# Shaping a minibinder for HtpX

How does a small protein grip a surface that is oily in one place and acidic in another? Nonpolar groups need close packing, while charges and exposed backbone need polar partners to replace the water they lose. That is the problem a 69-residue minibinder faces on the heat-shock protein HtpX from Actinomycetes.

Target sequence: MKHTNRNHVVTVLFACRKNAGRSQIAAALMAAKTDDRVRVLSAGTTPARELHPQTYETLAEIGLEPLDTTPTMLTGDNVSQSDWIITMGCGESCPIFPGTHYEDWDVADPANQPASVVREIREDIAQRVDQLIARLGLDQPTTSYTST

Starting binder: MRIYEFRGARIEVYDEEIDGQPYIIAKIYYPDGSVDEFRILAAAGVRLSDFRVFLHRDNGKIRPRLEPR

A model of the two together, with the target as the first chain:
Amino acid sequence: MKHTNRNHVVTVLFACRKNAGRSQIAAALMAAKTDDRVRVLSAGTTPARELHPQTYETLAEIGLEPLDTTPTMLTGDNVSQSDWIITMGCGESCPIFPGTHYEDWDVADPANQPASVVREIREDIAQRVDQLIARLGLDQPTTSYTST
Amino acid sequence: MRIYEFRGARIEVYDEEIDGQPYIIAKIYYPDGSVDEFRILAAAGVRLSDFRVFLHRDNGKIRPRLEPR
């Protein structure tokens, strides 16, 4: 659908192995930075039962919460809904469709790491999310109303 | 098969069927002899020819990007 851009909302899926760390952090950051201009999904190839405690902690440091507290299985259905597939250590289980953008991010696993390391990983993901937003053409700031 | 040289590495990208499932494979052969492999499962009828391949460096490692034509 090369020319159906009117009211189209780009869907970005972040995937990692457990959907309890990296993909959850990426999804929360992307959603916060793009609001309703991007539909953000996340999933795992072997989803954990719950998010890592460090995921909640590192997001809370910057005033954010996970988008969904239940790790979700990566399926053909959520992939087929997505325009962009971003993988973090789980690439071989993520089917792609015609018209899909695919890339892998070499992001360290925050599991069982101290808070300072998890914070560094979060900031690494944030930089990558900023670059992705720019590639989507969505890095224009919302026009702010000047307070007087 | 597409073959690239990038940052001293050789990259092979190709279609392959594994256990009845279609894949796009990217193998990266580094100068130190190490090999990374990405297996990208494709939906039915999807092939490497549907995509442009780009390579980028990420933490000293090479990663493929697939972009639709």

All structures and binding effects here are computed predictions, not measurements.

At the start, the binder's fourth strand and the loop after it meet the target's nonpolar loop, P95 to P98. Its sixth strand follows the target strand from H101 toward acidic E103, D104 and D106. Each trial modifies the best design so far, called the incumbent.

## The strand contacts

Problem: Does L41F+D58Q affect how the binder binds?

Solution: It seems to: predicted binding weakens. Binder L41 rests on target P95 and shares a backbone hydrogen bond with I96. Binder D58 hydrogen-bonds to the backbone of target D106 and forms a salt bridge with R128, which neutral glutamine cannot do. The variant has no reliable placement, and either substitution could be responsible.

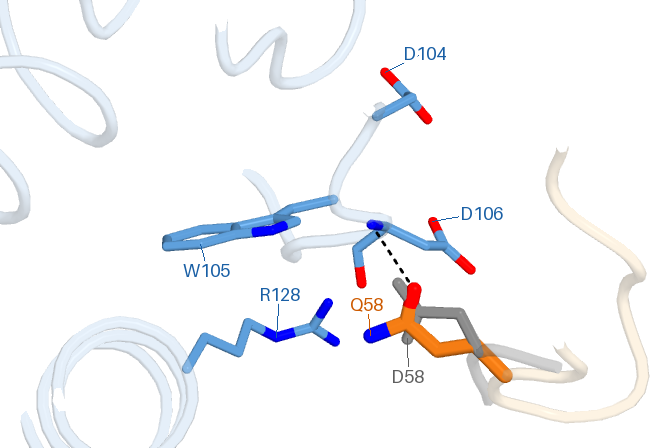
D58Q near target D106 and R128, with the old side chain gray, the new one orange and target residues blue. Throughout, dashed lines are the polar contacts of just the one model drawn; only those that persist from model to model count as bonds in the text.

Problem: After F51S+L66M, does binding go down?

Solution: Yes, it goes down in the model. Binder F51 lies against target I96, while binder L66 meets target Y102 through packing and backbone hydrogen bonding. The new contacts are uncertain, but serine removes nonpolar surface and flexible methionine may pack less firmly.

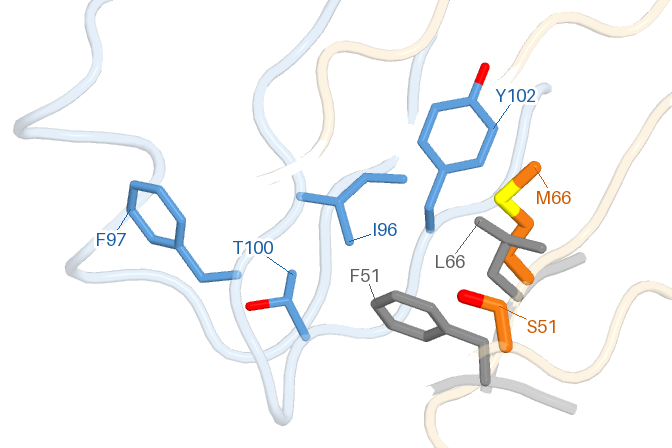
F51S+L66M beside target I96, F97 and Y102.

Problem: Before R39K+L66Q goes on an order sheet, does it hurt binding?

Solution: Yes, predicted binding suffers badly. Binder R39 touches target E92 in the incumbent, but no dependable complex emerges for the variant. Lysine keeps the charge, so polar glutamine beside target Y102 is a plausible, though unproven, cause.

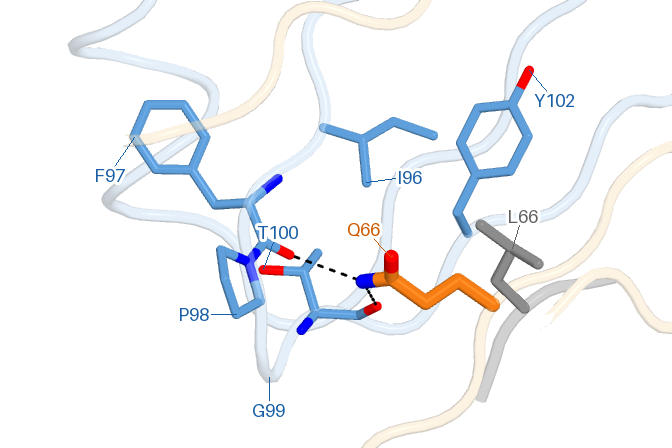
L66Q near target I96, T100 and Y102.

## Around the nonpolar loop

Problem: With A43L, is binding increased, decreased or unchanged?

Solution: Increased, by prediction, and this becomes the incumbent. Like alanine, binder L43 touches target F97 and bonds backbone to backbone with I96, but it also reaches P95, probably burying more oily surface. Nearby, binder L41 gains a backbone hydrogen bond to target C94, and binder A44 settles against target F97 and P98.

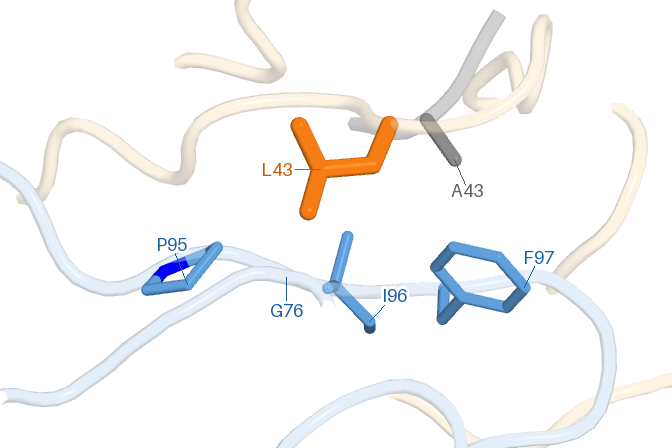
A43L beside target P95, I96 and F97.

Problem: Does L43Y+F51D reduce binding?

Solution: Yes, it sharply reduces modeled binding. Both original residues pack against the target's nonpolar loop, and their replacements cannot be placed with confidence. Tyrosine may crowd target P95 and F97, while aspartate would bring a charge beside oily I96.

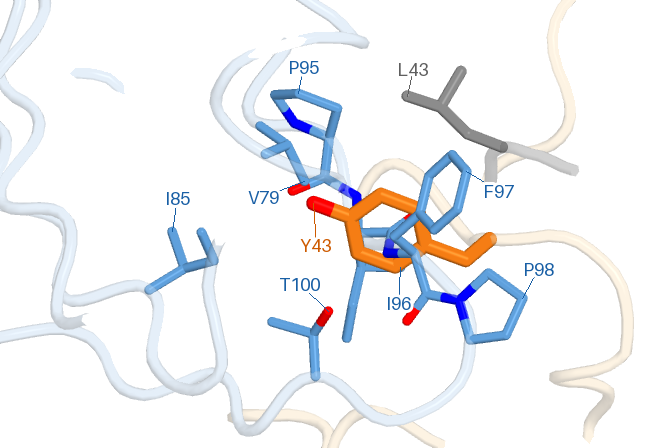
L43Y overlaid on the incumbent's pose, near target P95, I96 and F97.

Problem: Would L43G+P64D bind more weakly than the incumbent, or more strongly?

Solution: Much more weakly, the model suggests, with no clear bound arrangement. Glycine removes the side chain covering target P95 and F97. Binder P64 only grazes target Y102, E103 and D104, but aspartate there could repel those acids or alter the binder's backbone shape.

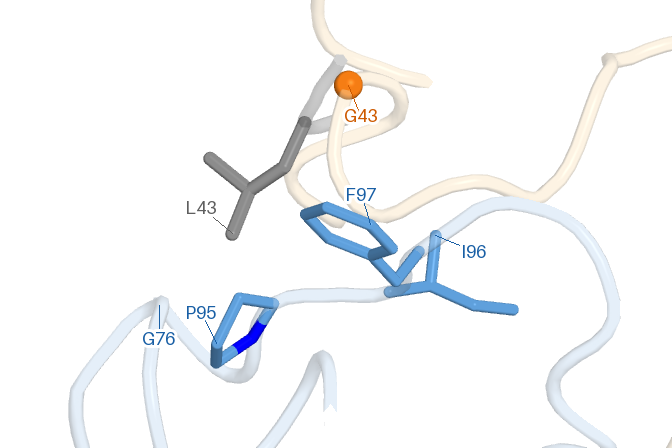
L43G overlaid on the incumbent's pose, beside target P95 and F97.

## The turn beside target D106

Problem: Does N59E affect binding?

Solution: It seems to: predicted binding weakens greatly. Binder N59 hydrogen-bonds to the backbone of target D106. The variant's contacts are unresolved, but glutamate is longer, lacks asparagine's side-chain hydrogen-bond donor and adds negative charge near an acid. Any of these could matter.

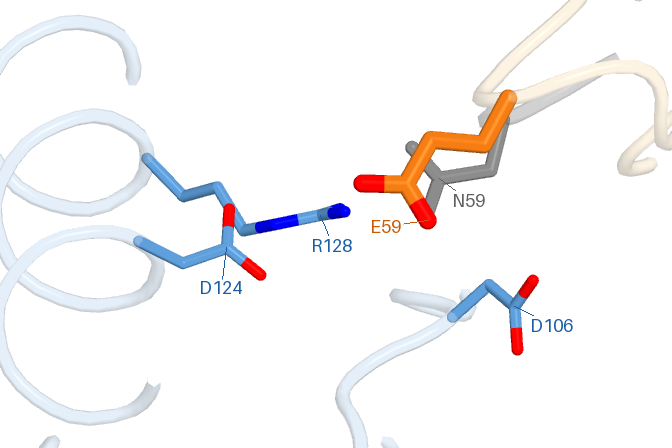
N59E superimposed on the incumbent's pose, with target D106, D124 and R128.

## Around target P98

Problem: After V46A+D50N, does binding go down?

Solution: No, predicted binding goes up instead, and both substitutions carry forward. Binder V46 touches target P98, whereas A46 touches both F97 and P98. Binder N50 reaches P98 where aspartate has no steady contact, and binder F51 joins it. Smaller size and one less charge may allow a closer fit, even though binder R39 loses target E92 and binder A44 loses P98.

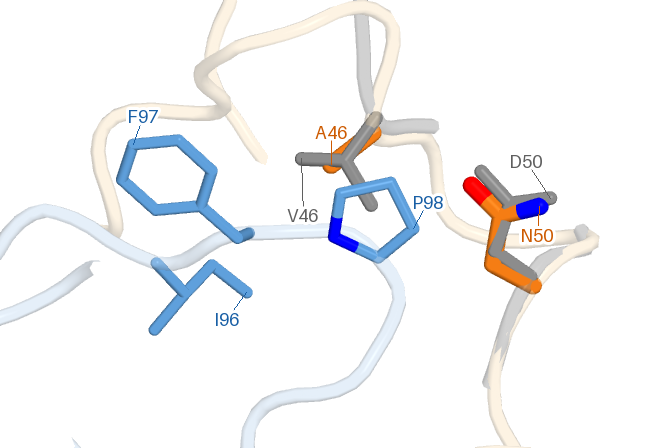
V46A+D50N around target I96, F97 and P98.

Problem: Before ordering N50F, should we expect it to hurt binding?

Solution: No, it is predicted to be essentially neutral, so N50 stays. Both side chains rest on target P98, and the larger ring finds no new partner.

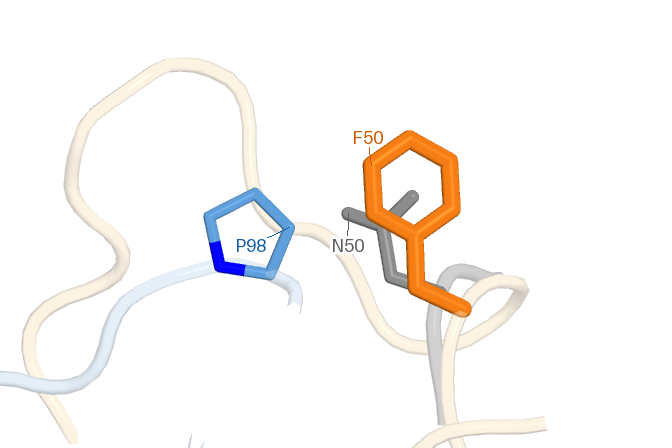
N50F next to target P98.

## The acidic stretch and its surroundings

Problem: Does R57Y leave binding increased, decreased or unchanged?

Solution: About unchanged in the model, and the incumbent stands. Neither side chain makes lasting contact with the target, which likely explains the tolerance.

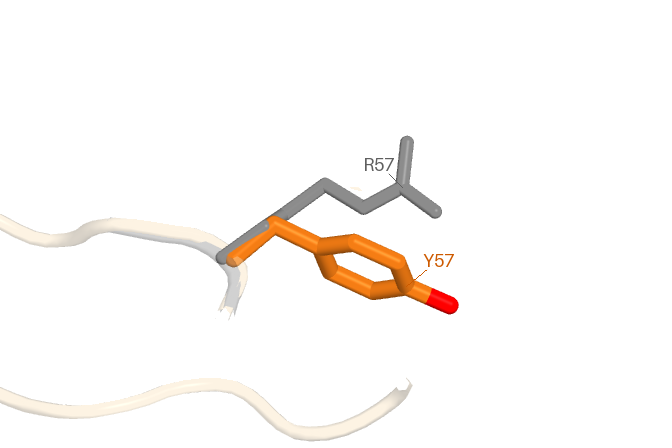
R57Y, with no target residue close enough to draw.

Problem: Does F38K+A44G reduce binding?

Solution: No, it increases predicted binding, giving a new incumbent. Binder F38 places a nonpolar ring against target D104, whereas K38 offers that acid a salt bridge. Binder G44 only brushes target F97 and P98, giving up alanine's packing on F97, and binder R39 regains target E92. The charge pair is an appealing explanation, but it is not tested alone.

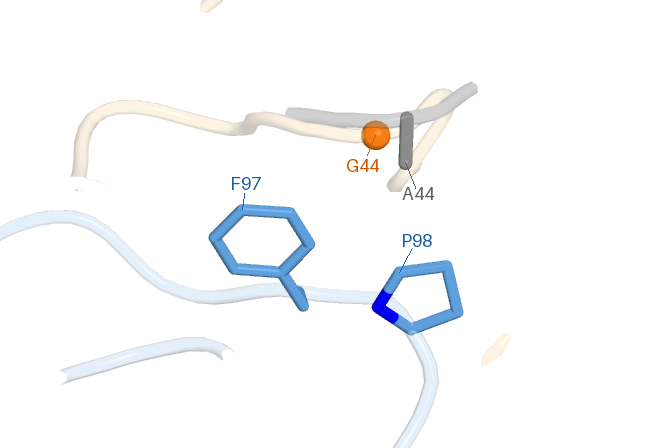
A44G beside target F97 and P98.

Problem: Would D58I+R65H bind more weakly than the incumbent, or more strongly?

Solution: Far more weakly, by prediction, and without a trustworthy pose. Isoleucine cannot reproduce the polar links from binder D58 to target R128 and the D106 backbone. Mostly neutral histidine would probably also lose the salt bridge from binder R65 to target E103.

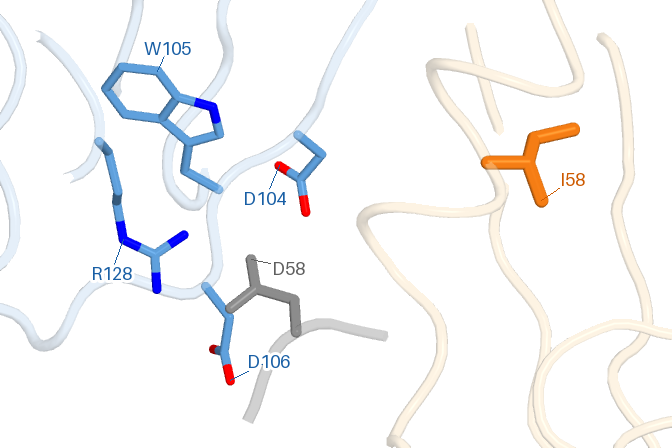
D58I laid over the incumbent's pose, near target D106 and R128.

Problem: Does H56Y+K61R affect binding?

Solution: It doesn't appear to in the model, so neither substitution is kept. Unlike histidine, binder Y56 packs against target E103 and hydrogen-bonds to the D104 backbone. However, binder R61 loses lysine's salt bridge to target D106, and binder R65 stops packing against E103. Gains and losses may cancel.

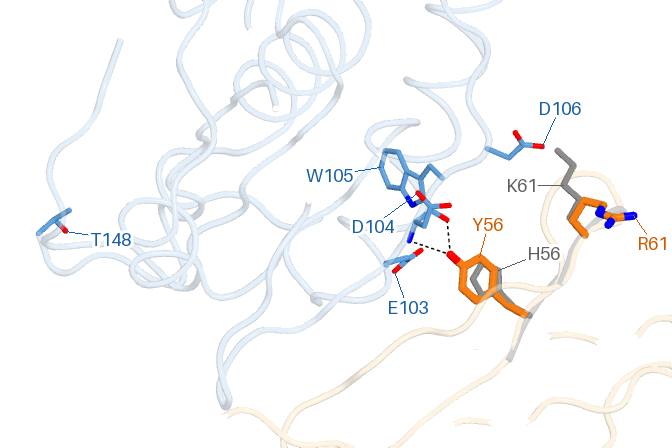
H56Y+K61R near target E103, D104 and D106.

## The loop facing target F97 and P98

Problem: After A46I, does binding go down?

Solution: Yes, predicted binding drops steeply. Isoleucine keeps alanine's contacts with target F97 and P98 and adds I96, yet binder N50 and F51 both lose P98. The extra bulk seems to hold its neighbors away from the target.

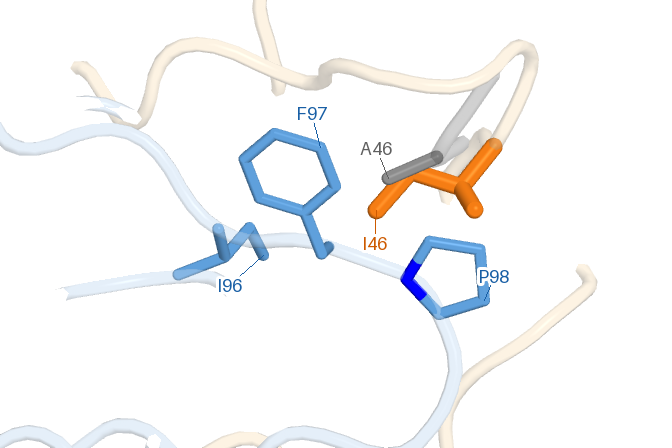
A46I against target I96, F97 and P98.

Problem: Before G44A+A46V is ordered, does it look harmful to binding?

Solution: Yes, computed binding suffers. Binder A44 packs against target F97 and P98 more fully than glycine, while binder V46 trades F97 for I96. Binder R63 and L66 gain packing on target D106 and I96 respectively, but binder N50 and F51 again lose P98. The resemblance to A46I points to size at position 46.

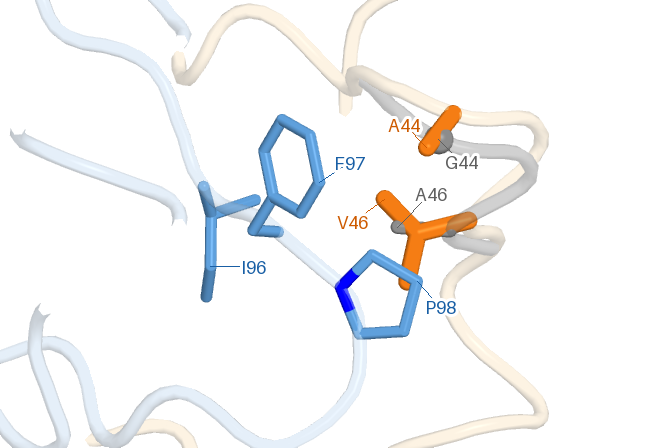
G44A+A46V beside target I96, F97 and P98.

## The end of the sixth strand

Problem: With R65H+E67F, is binding increased, decreased or unchanged?

Solution: Roughly unchanged, by prediction, so the incumbent remains. Binder H65 loses arginine's salt bridge to target E103, but avoids the like charge of target R135 and hydrogen-bonds to the D104 backbone. Binder F67 keeps glutamate's contact with target H101 and adds W84 and E103, while binder R63 gains packing on target D106. This tolerance suggests that D58I drives the loss in D58I+R65H, although E67F could be compensating here.

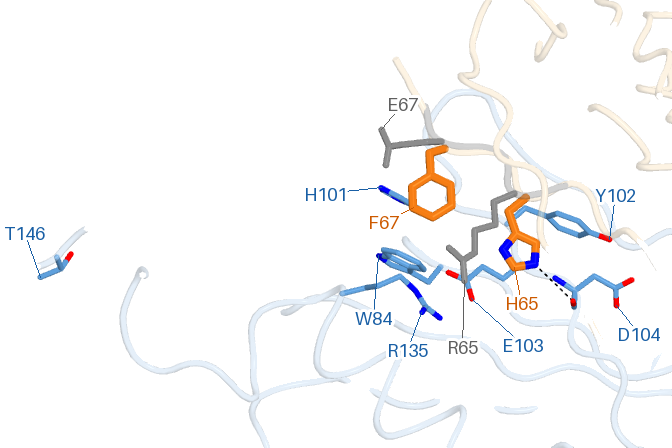
R65H+E67F near target W84, H101, E103, D104 and R135.

## What this surface wants

The best design carries F38K+A43L+A44G+V46A+D50N. Its interface is confidently modeled, and its predicted binding is far better than at the start.

Final binder: MRIYEFRGARIEVYDEEIDGQPYIIAKIYYPDGSVDEKRILALGGARLSNFRVFLHRDNGKIRPRLEPR

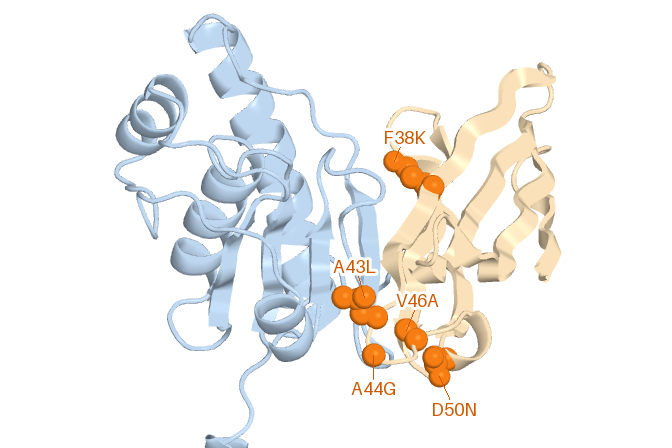
The final complex, with the target pale blue, the binder pale orange and side chains that differ from the start as orange spheres.

At the target's nonpolar loop, the predictions favor carefully sized side chains: leucine at binder position 43 and small alanine at 46, with N50 and F51 reaching target P98. Asparagine and phenylalanine, both uncharged, fare similarly at 50. Backbone hydrogen bonds join binder L41 and L43 to target I96, and binder L66 to target Y102.

Along the acidic stretch, the favored design presents positive K38, K61 and R63 to target D104 and D106. It also keeps binder D58 opposite target R128, and the neutral amide of binder N59 bonded to D106.

The clearest things to avoid in these predictions are isoleucine's bulk at binder position 46 and glutamate at 59. Paired substitutions also caution, less directly, against polar residues at 51 or 66, glycine or tyrosine at 43, and losing the acid at 58. Judge each new contact together with what its neighbors give up.